# Substitutions in a minibinder against a Mucoromycota CoA-binding domain-containing protein

The target was a CoA-binding domain-containing protein from Mucoromycota, or possibly a single domain of it.

Target sequence: MKTRARTANLIKEFFSSSHYAVVGASNNPTKYGNKVLKWYISNNRPVTPINPNERLIEGLECVPNLSSLISNLNHADVSVSVITPPKITKTILEEAKKLGIKKVWLQPGAEDTECQDFANQAGIDLLSGGPCVLVDGPRL

Starting binder sequence: GNIPYDPDLLMGYMLRAFSILHYELPDDPEAYKLLKEFHNYVFPAGDYGYSDEELREFIRKNKDKIRSVFKKLFPDEPEAHEILEAAFDYYQ

Structure prediction before any mutation:
């Protein structure tokens, strides 16, 4: 009950944003980062792939980092899905804290205890520990 | 039965397993940790990866525990067990 209600509230809050980002987005359709990006597209959620090495993914213009994404946006109105190794995830959380981005979802495999501890101390509204947007995300 | 290894099918069951462990079995952190490690060996993000020998050793040491977790999570779904065994055979 508590875990289900807490997670449901975090998911509802996560999807209150007008803009979404996928860190670790990929052009490779077998990769998790491609599947998550396509989920946002299929569910009519405005989304930007974050990838420093690609110009386009699934027809969408990439930006290299979260700073570039929010240069024109209200940071409180952005929600970020993360599909990166835990060491990279930690640097993404540090960037999110610096930018005031509070709504972050670490997909399975992207988190470790250090990431969770950092997010808690930073006041980030973190979804982690099993939930996945492909399973738990609201659909059209 | 014997089905060919399908990584997307295994990924689907792993994602369902994480959901069940989060919502229905939140007090089983050992199962979550084991499946997360298995997931990271098989579906590494980016260029993060293990040698073939490291992956093989992880499976050899842990396959019985992983089977037990799948039996607990998917007791009435033979396809889940079939794809798990196909993965074990593929990576040996």
């Amino acid at each position: 009950m508590k875990t289900r209600a807490r997670t449901a509230n975090l998911i509802k809050e996560f999807f209150s944003s007008s803009h979404y980002a996928v860190v670790g987005a990929s052009n490779n359709p077998t990769k998790y980062g491609n599947k998550v990006l396509k989920w946002y597209i299929s569910n009519n959620r405005p989304v930007t792939p974050i990838n420093p090495n690609e110009r386009l993914i699934e027809g969408l213009e990439c930006v290299p980092n979260l700073s570039s994404l929010i240069s024109n946006l209200n940071h409180a109105d952005v929600s970020v899905s993360v599909i990166t190794p835990p060491k990279i995830t930690k640097t993404i959380l540090e960037e999110a804290k610096k930018l005031g981005i509070k709504k972050v979802w670490l997909q399975p495999g992207a988190e470790d205890t250090e990431c969770q501890d950092f997010a808690n101390q930073a006041g980030i509204d973190l979804l982690s520990g099993g939930p996945c947007v492909l399973v738990d995300g609201p659909r059209l | 039965g014997n089905i060919p290894y399908d990584p997307d099918l295994l990924m689907g069951y792993m994602l369902r397993a994480f959901s069940i462990l989060h919502y229905e079995l939140p007090d089983d952190p050992e199962a979550y940790k084991l499946l997360k490690e298995f997931h990271n060996y098989v579906f590494p993000a980016g260029d993060y990866g293990y040698s073939d020998e490291e992956l093989r050793e992880f499976i050899r040491k842990n396959k019985d525990k992983i089977r037990s977790v799948f039996k607990k999570l998917f007791p009435d779904e033979p396809e889940a067990h079939e794809i798990l065994e196909a993965a074990f055979d593929y990576y040996q």

None of these binders was made or assayed; all structures and effects on binding are computed predictions.

## 1. Y23H

The Y23H substitution, in helix 1 of the binder, sharply decreased predicted affinity. In the starting design, Y23 lay against target R4, T7 and D136 and formed a hydrogen bond with D136. The mutant could not be placed reliably on the target. Histidine is shorter than tyrosine and may have been unable to supply the same packing while reaching the aspartate. The starting design remained the incumbent.

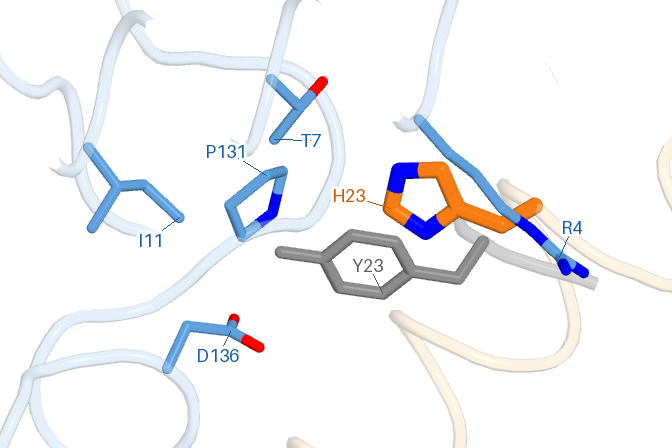
Y23H, with the old side chain in gray, the new one in orange, and target R4, T7, I11, P131 and D136 in blue. Only one of the repeated predictions is pictured each time, with dashes for its possible hydrogen bonds; a bond that most other predictions lack is treated as absent in the text.

## 2. Y23D

Aspartate at the same position, Y23D, came out far behind in the prediction and was discarded. No dependable binding geometry emerged. The substitution removed the aromatic ring and put a negative charge where tyrosine had bonded to the acidic target D136, so both lost packing and repulsion were plausible causes.

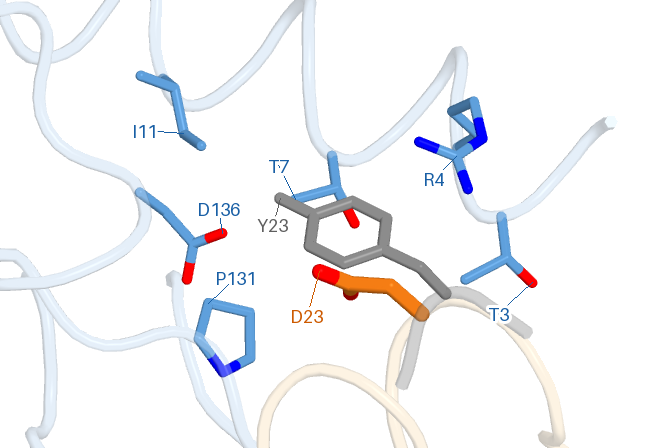
Y23D superimposed on the earlier design's pose, near target R4, T7 and D136.

## 3. D8M

D8M, also in helix 1, was predicted to weaken binding greatly. Binder D8 had formed a salt bridge with target K35, whereas the mutant's position on the target was uncertain. Uncharged methionine cannot form such a bridge, which suggested that the charge pair helped to locate this end of the helix. D8 was kept.

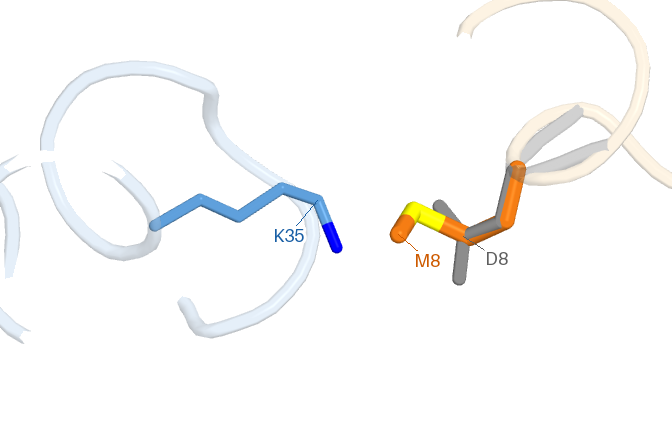
D8M overlaid on the earlier design's pose, beside target K35.

## 4. F18M

The helix 1 mutant F18M was far inferior by the score and was set aside. F18 had rested on target P108 and G130, and without it the prediction gave no convincing complex. Proline and glycine in loops can offer a shallow surface suited to a flat ring, which flexible methionine probably covered less well.

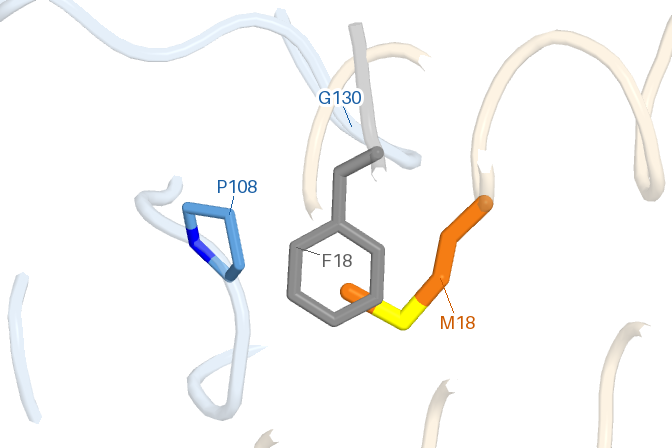
F18M with target P108 and G130.

## 5. G46Q

With G46Q, in helix 2, predicted affinity increased, and this mutant became the incumbent. Glycine and glutamine each only grazed target K31, so the contacts did not explain the gain. Glutamine favors helical structure more than glycine does, and one possibility was that it steadied helix 2.

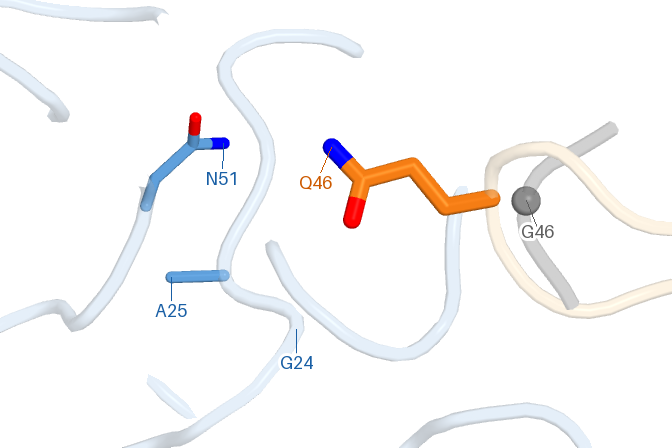
G46Q with target G24, A25 and N51.

## 6. Y23W

Y23W, made on the G46Q background, fell far behind the incumbent in the prediction and was dropped. Tyrosine's contacts with target R4, T7 and D136 gave way to an ill-defined complex. Tryptophan is aromatic but bulkier, and lacks the hydroxyl. Together with the histidine and aspartate mutants, this implied that the site depended on tyrosine's particular shape and hydrogen-bonding reach.

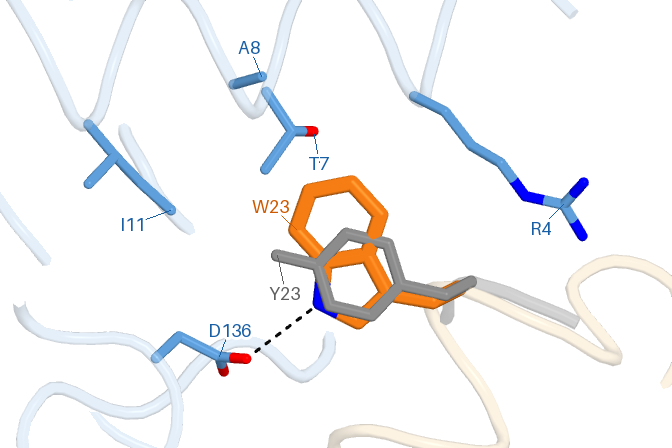
Y23W among target R4, T7, A8, I11 and D136.

## 7. N40S

Predicted affinity decreased steeply with N40S in helix 2, so asparagine was retained. N40 had sat against target G109 and hydrogen-bonded to its backbone, while S40 made no consistent contact with the target. A backbone hydrogen bond from binder P44 to target K31 also disappeared. Serine was probably too short to reach the G109 loop from this position.

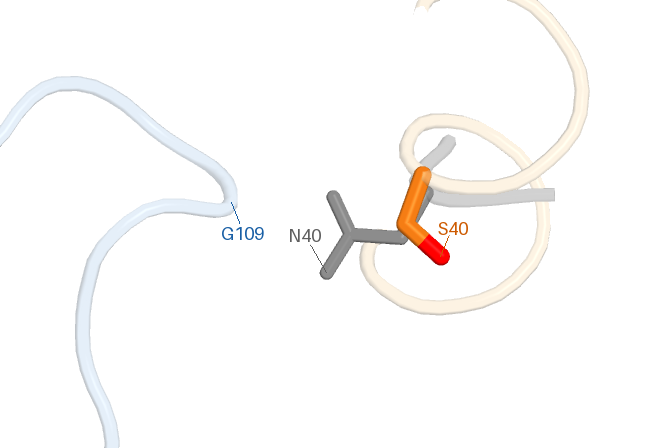
N40S beside target G109.

## 8. L15W

The helix 1 substitution L15W was predicted to weaken binding severely and was not adopted. Leucine had nestled among target Y32, C132 and L134, but the tryptophan mutant had no trustworthy bound arrangement. The broad, rigid indole may have been too large for this largely hydrophobic site.

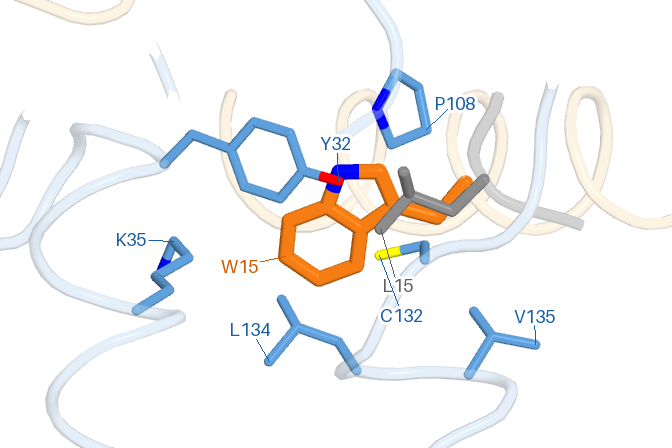
L15W surrounded by target Y32, K35, P108, C132, L134 and V135.

## 9. P26K

P26K, in the loop after helix 1, was inferior by the score, leaving the incumbent in place. Proline had only brushed target T3, and lysine found no lasting partner. The backbone hydrogen bond between binder P44 and target K31 was again lost. With so little direct contact at stake, the cost may have come from a more flexible loop.

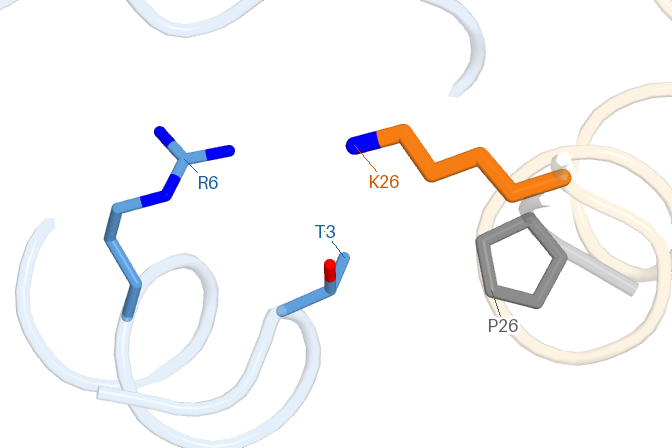
P26K near target T3 and R6.

## 10. K36S

K36S, in helix 2, was predicted to strengthen binding greatly and joined G46Q in the incumbent. Lysine had leaned on target G109 and hydrogen-bonded to the backbone of E111; serine bonded to the backbone of G109 instead.

Other contacts shifted as well. Binder Y32 gained packing against target E111, binder N40 against target P85, and binder Y48 against target T84. Binder N40 gave up its own hydrogen bond to the G109 backbone, and binder A45 lost contact with target T84. A short polar side chain may have let helix 2 settle more favorably along these target loops while still satisfying their backbone.

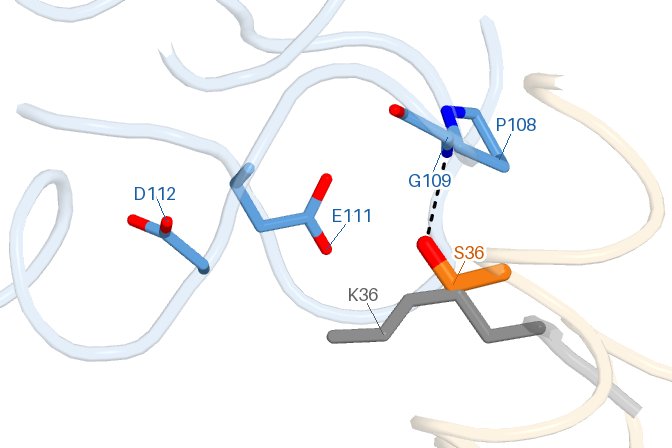
K36S with target P108, G109, E111 and D112.

## 11. A45Q

The helix 2 mutant A45Q came out behind in the prediction and was not carried forward. Alanine had made only marginal contact with target P85. Glutamine packed against that proline, but the binder adopted a different pose. The longer side chain may not have fitted the earlier arrangement, so that added local contact came at a cost to the whole.

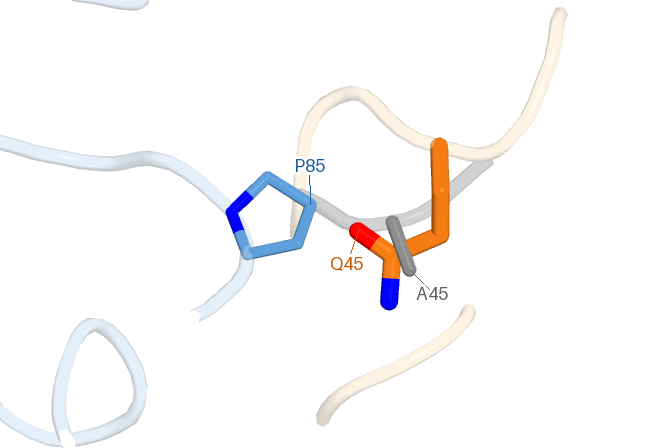
A45Q next to target P85.

## 12. L15E

L15E produced a large decrease in predicted affinity and was rejected. In the incumbent, L15 contacted target Y32, C132, L134 and V135. Glutamate kept only L134 and V135, and a new hydrogen bond from binder H39 to the backbone of target P108 did not compensate. A carboxylate held close to these nonpolar side chains would probably be costly to strip of water.

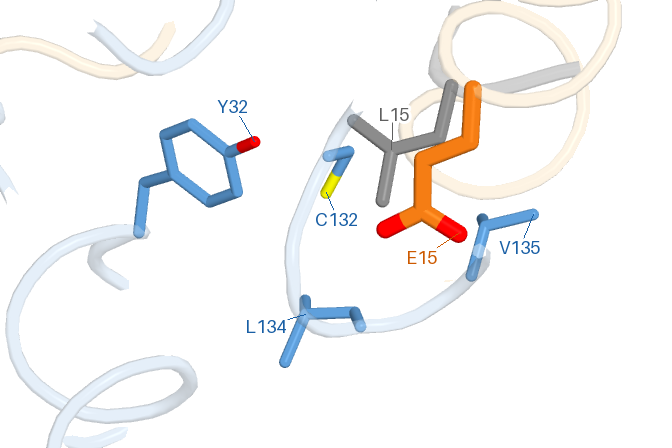
L15E with target Y32, C132, L134 and V135.

## 13. F18I

By the score, F18I was far inferior to the incumbent, and phenylalanine stayed. As with methionine, removing the ring that covered target P108 and G130 left the binder without a reliable placement. Hydrophobicity alone therefore seemed insufficient, and the broad aromatic face was the likelier requirement.

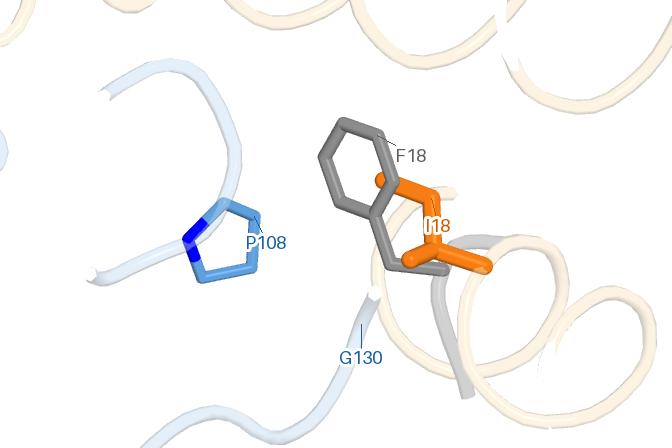
F18I with target P108 and G130.

## 14. P44I

P44I, in helix 2, came out ahead in the prediction and was added to G46Q and K36S. Proline had packed only against target I83, whereas isoleucine reached target Y32, I83, T84, P85 and G109. Elsewhere, binder P7 met target T30, binder F43 formed a backbone-to-backbone hydrogen bond with target Y32, and binder D47 hydrogen-bonded to target S26, although binder N40 lost contact with target P85. The branched hydrophobic side chain appeared to fill a recess that proline had left partly empty.

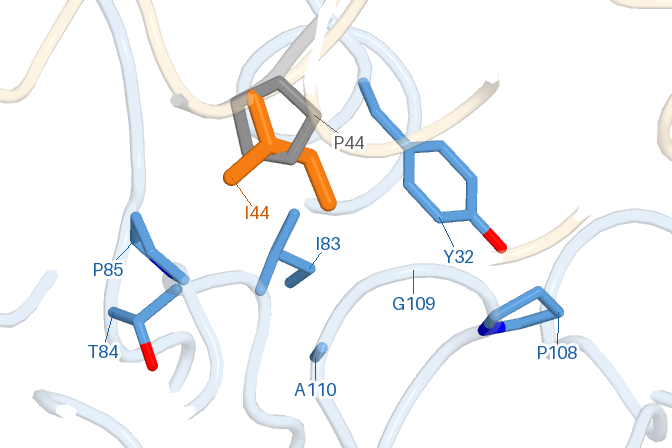
P44I among target Y32, I83, T84, P85 and G109.

## 15. Y32F

Y32F, in the binder's helix 2, left predicted affinity essentially unchanged, and the incumbent stood. Phenylalanine preserved the packing against target E111, G129 and G130 but lost tyrosine's hydrogen bonds to E111 and the G130 backbone. Binder H39 gained contact with target P108. The ring seemed to matter more than the hydroxyl, although the new contact may have offset a small loss.

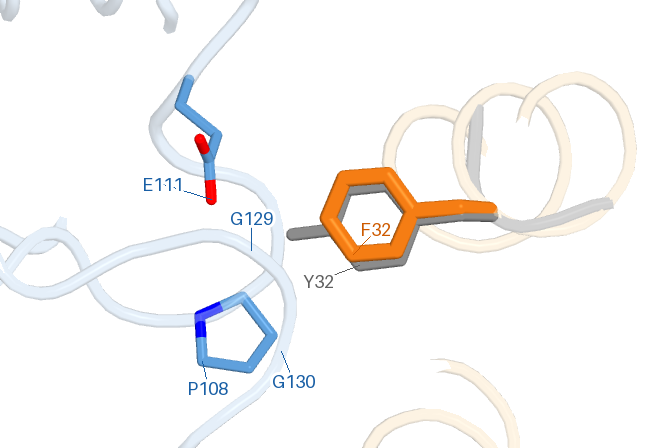
Binder Y32F with target P108, E111, G129 and G130.

## 16. L15K

The L15K mutant finished about level with the incumbent in the prediction and did not replace it. Lysine retained leucine's contacts with target C132, L134 and V135 but not with target Y32, while binder H39 gained packing against target P108. Its slender methylene chain could plausibly stand in for leucine and carry the charge out toward solvent, an option unavailable to the shorter glutamate, while avoiding the bulk of tryptophan.

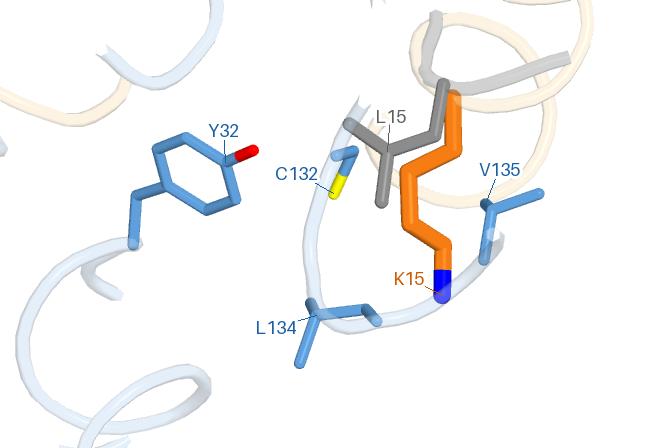
L15K with target Y32, C132, L134 and V135.

## 17. Y48H

Y48H, in helix 2, was predicted to have little effect on binding, and tyrosine was kept. Histidine lay against target T84, P85 and I88 just as tyrosine had, and binder D47 picked up contact with target K31. This patch apparently accepted a smaller flat ring, consistent with a role in packing rather than hydrogen bonding.

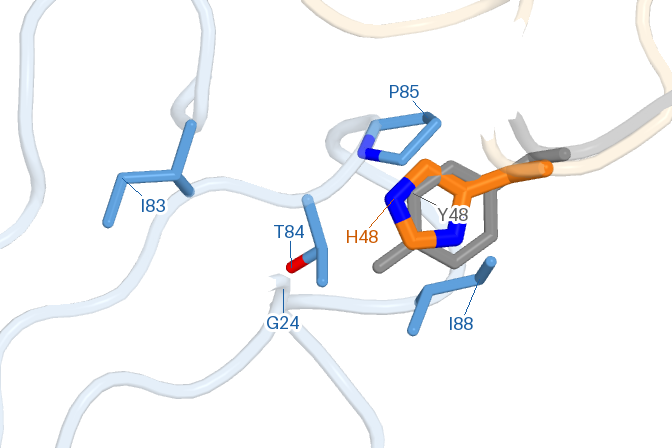
Y48H near target G24, I83, T84, P85 and I88.

## Final design and interface preferences

The best design carried G46Q, K36S and P44I, and it came out far ahead of the starting binder in the prediction.

Final binder sequence: GNIPYDPDLLMGYMLRAFSILHYELPDDPEAYKLLSEFHNYVFIAQDYGYSDEELREFIRKNKDKIRSVFKKLFPDEPEAHEILEAAFDYYQ

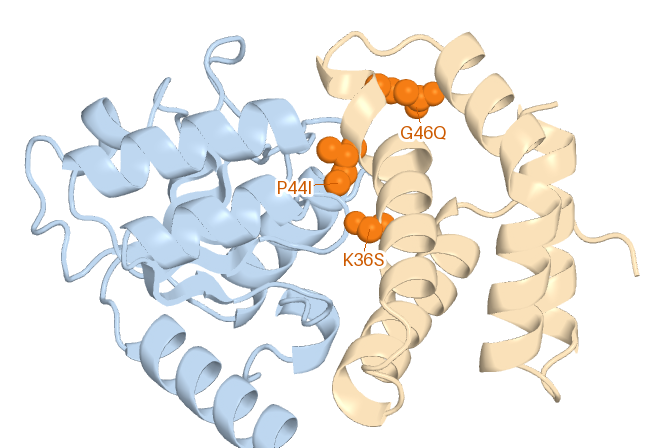
The final complex, with the target in pale blue, the binder in pale orange, and side chains that differ from the start as orange spheres.

The final interface was modelled with confidence. On binder helix 1, the predictions favored an acidic residue at position 8 opposite target K35, phenylalanine at 18 over target P108 and G130, and tyrosine at 23 against target R4 and T7, hydrogen-bonded to D136. Position 15 suited a slim side chain with a substantial hydrocarbon portion, either leucine or lysine. Binder M11 and H22 also lined the interface, and E24 formed a salt bridge with target R4, but these positions were not varied.

On binder helix 2, the predictions favored a small polar serine at 36, bonded to the target G109 backbone, and a hydrophobic isoleucine at 44 against target Y32 and the I83–P85 loop. Asparagine was preferred to serine at 40, a comparison made before K36S. Glutamine was preferred to glycine at 46 and hydrogen-bonded to target K31 in the final model, although that bond was absent when it was introduced. Binder positions 32 and 48 each tolerated the alternative ring tried.

The predictions argued against replacing binder F18 or Y23, removing the charge at 8, placing tryptophan or glutamate at 15, and shortening N40. Lysine in place of the loop proline at 26 and glutamine in place of the small alanine at 45 were also disfavored, though less severely.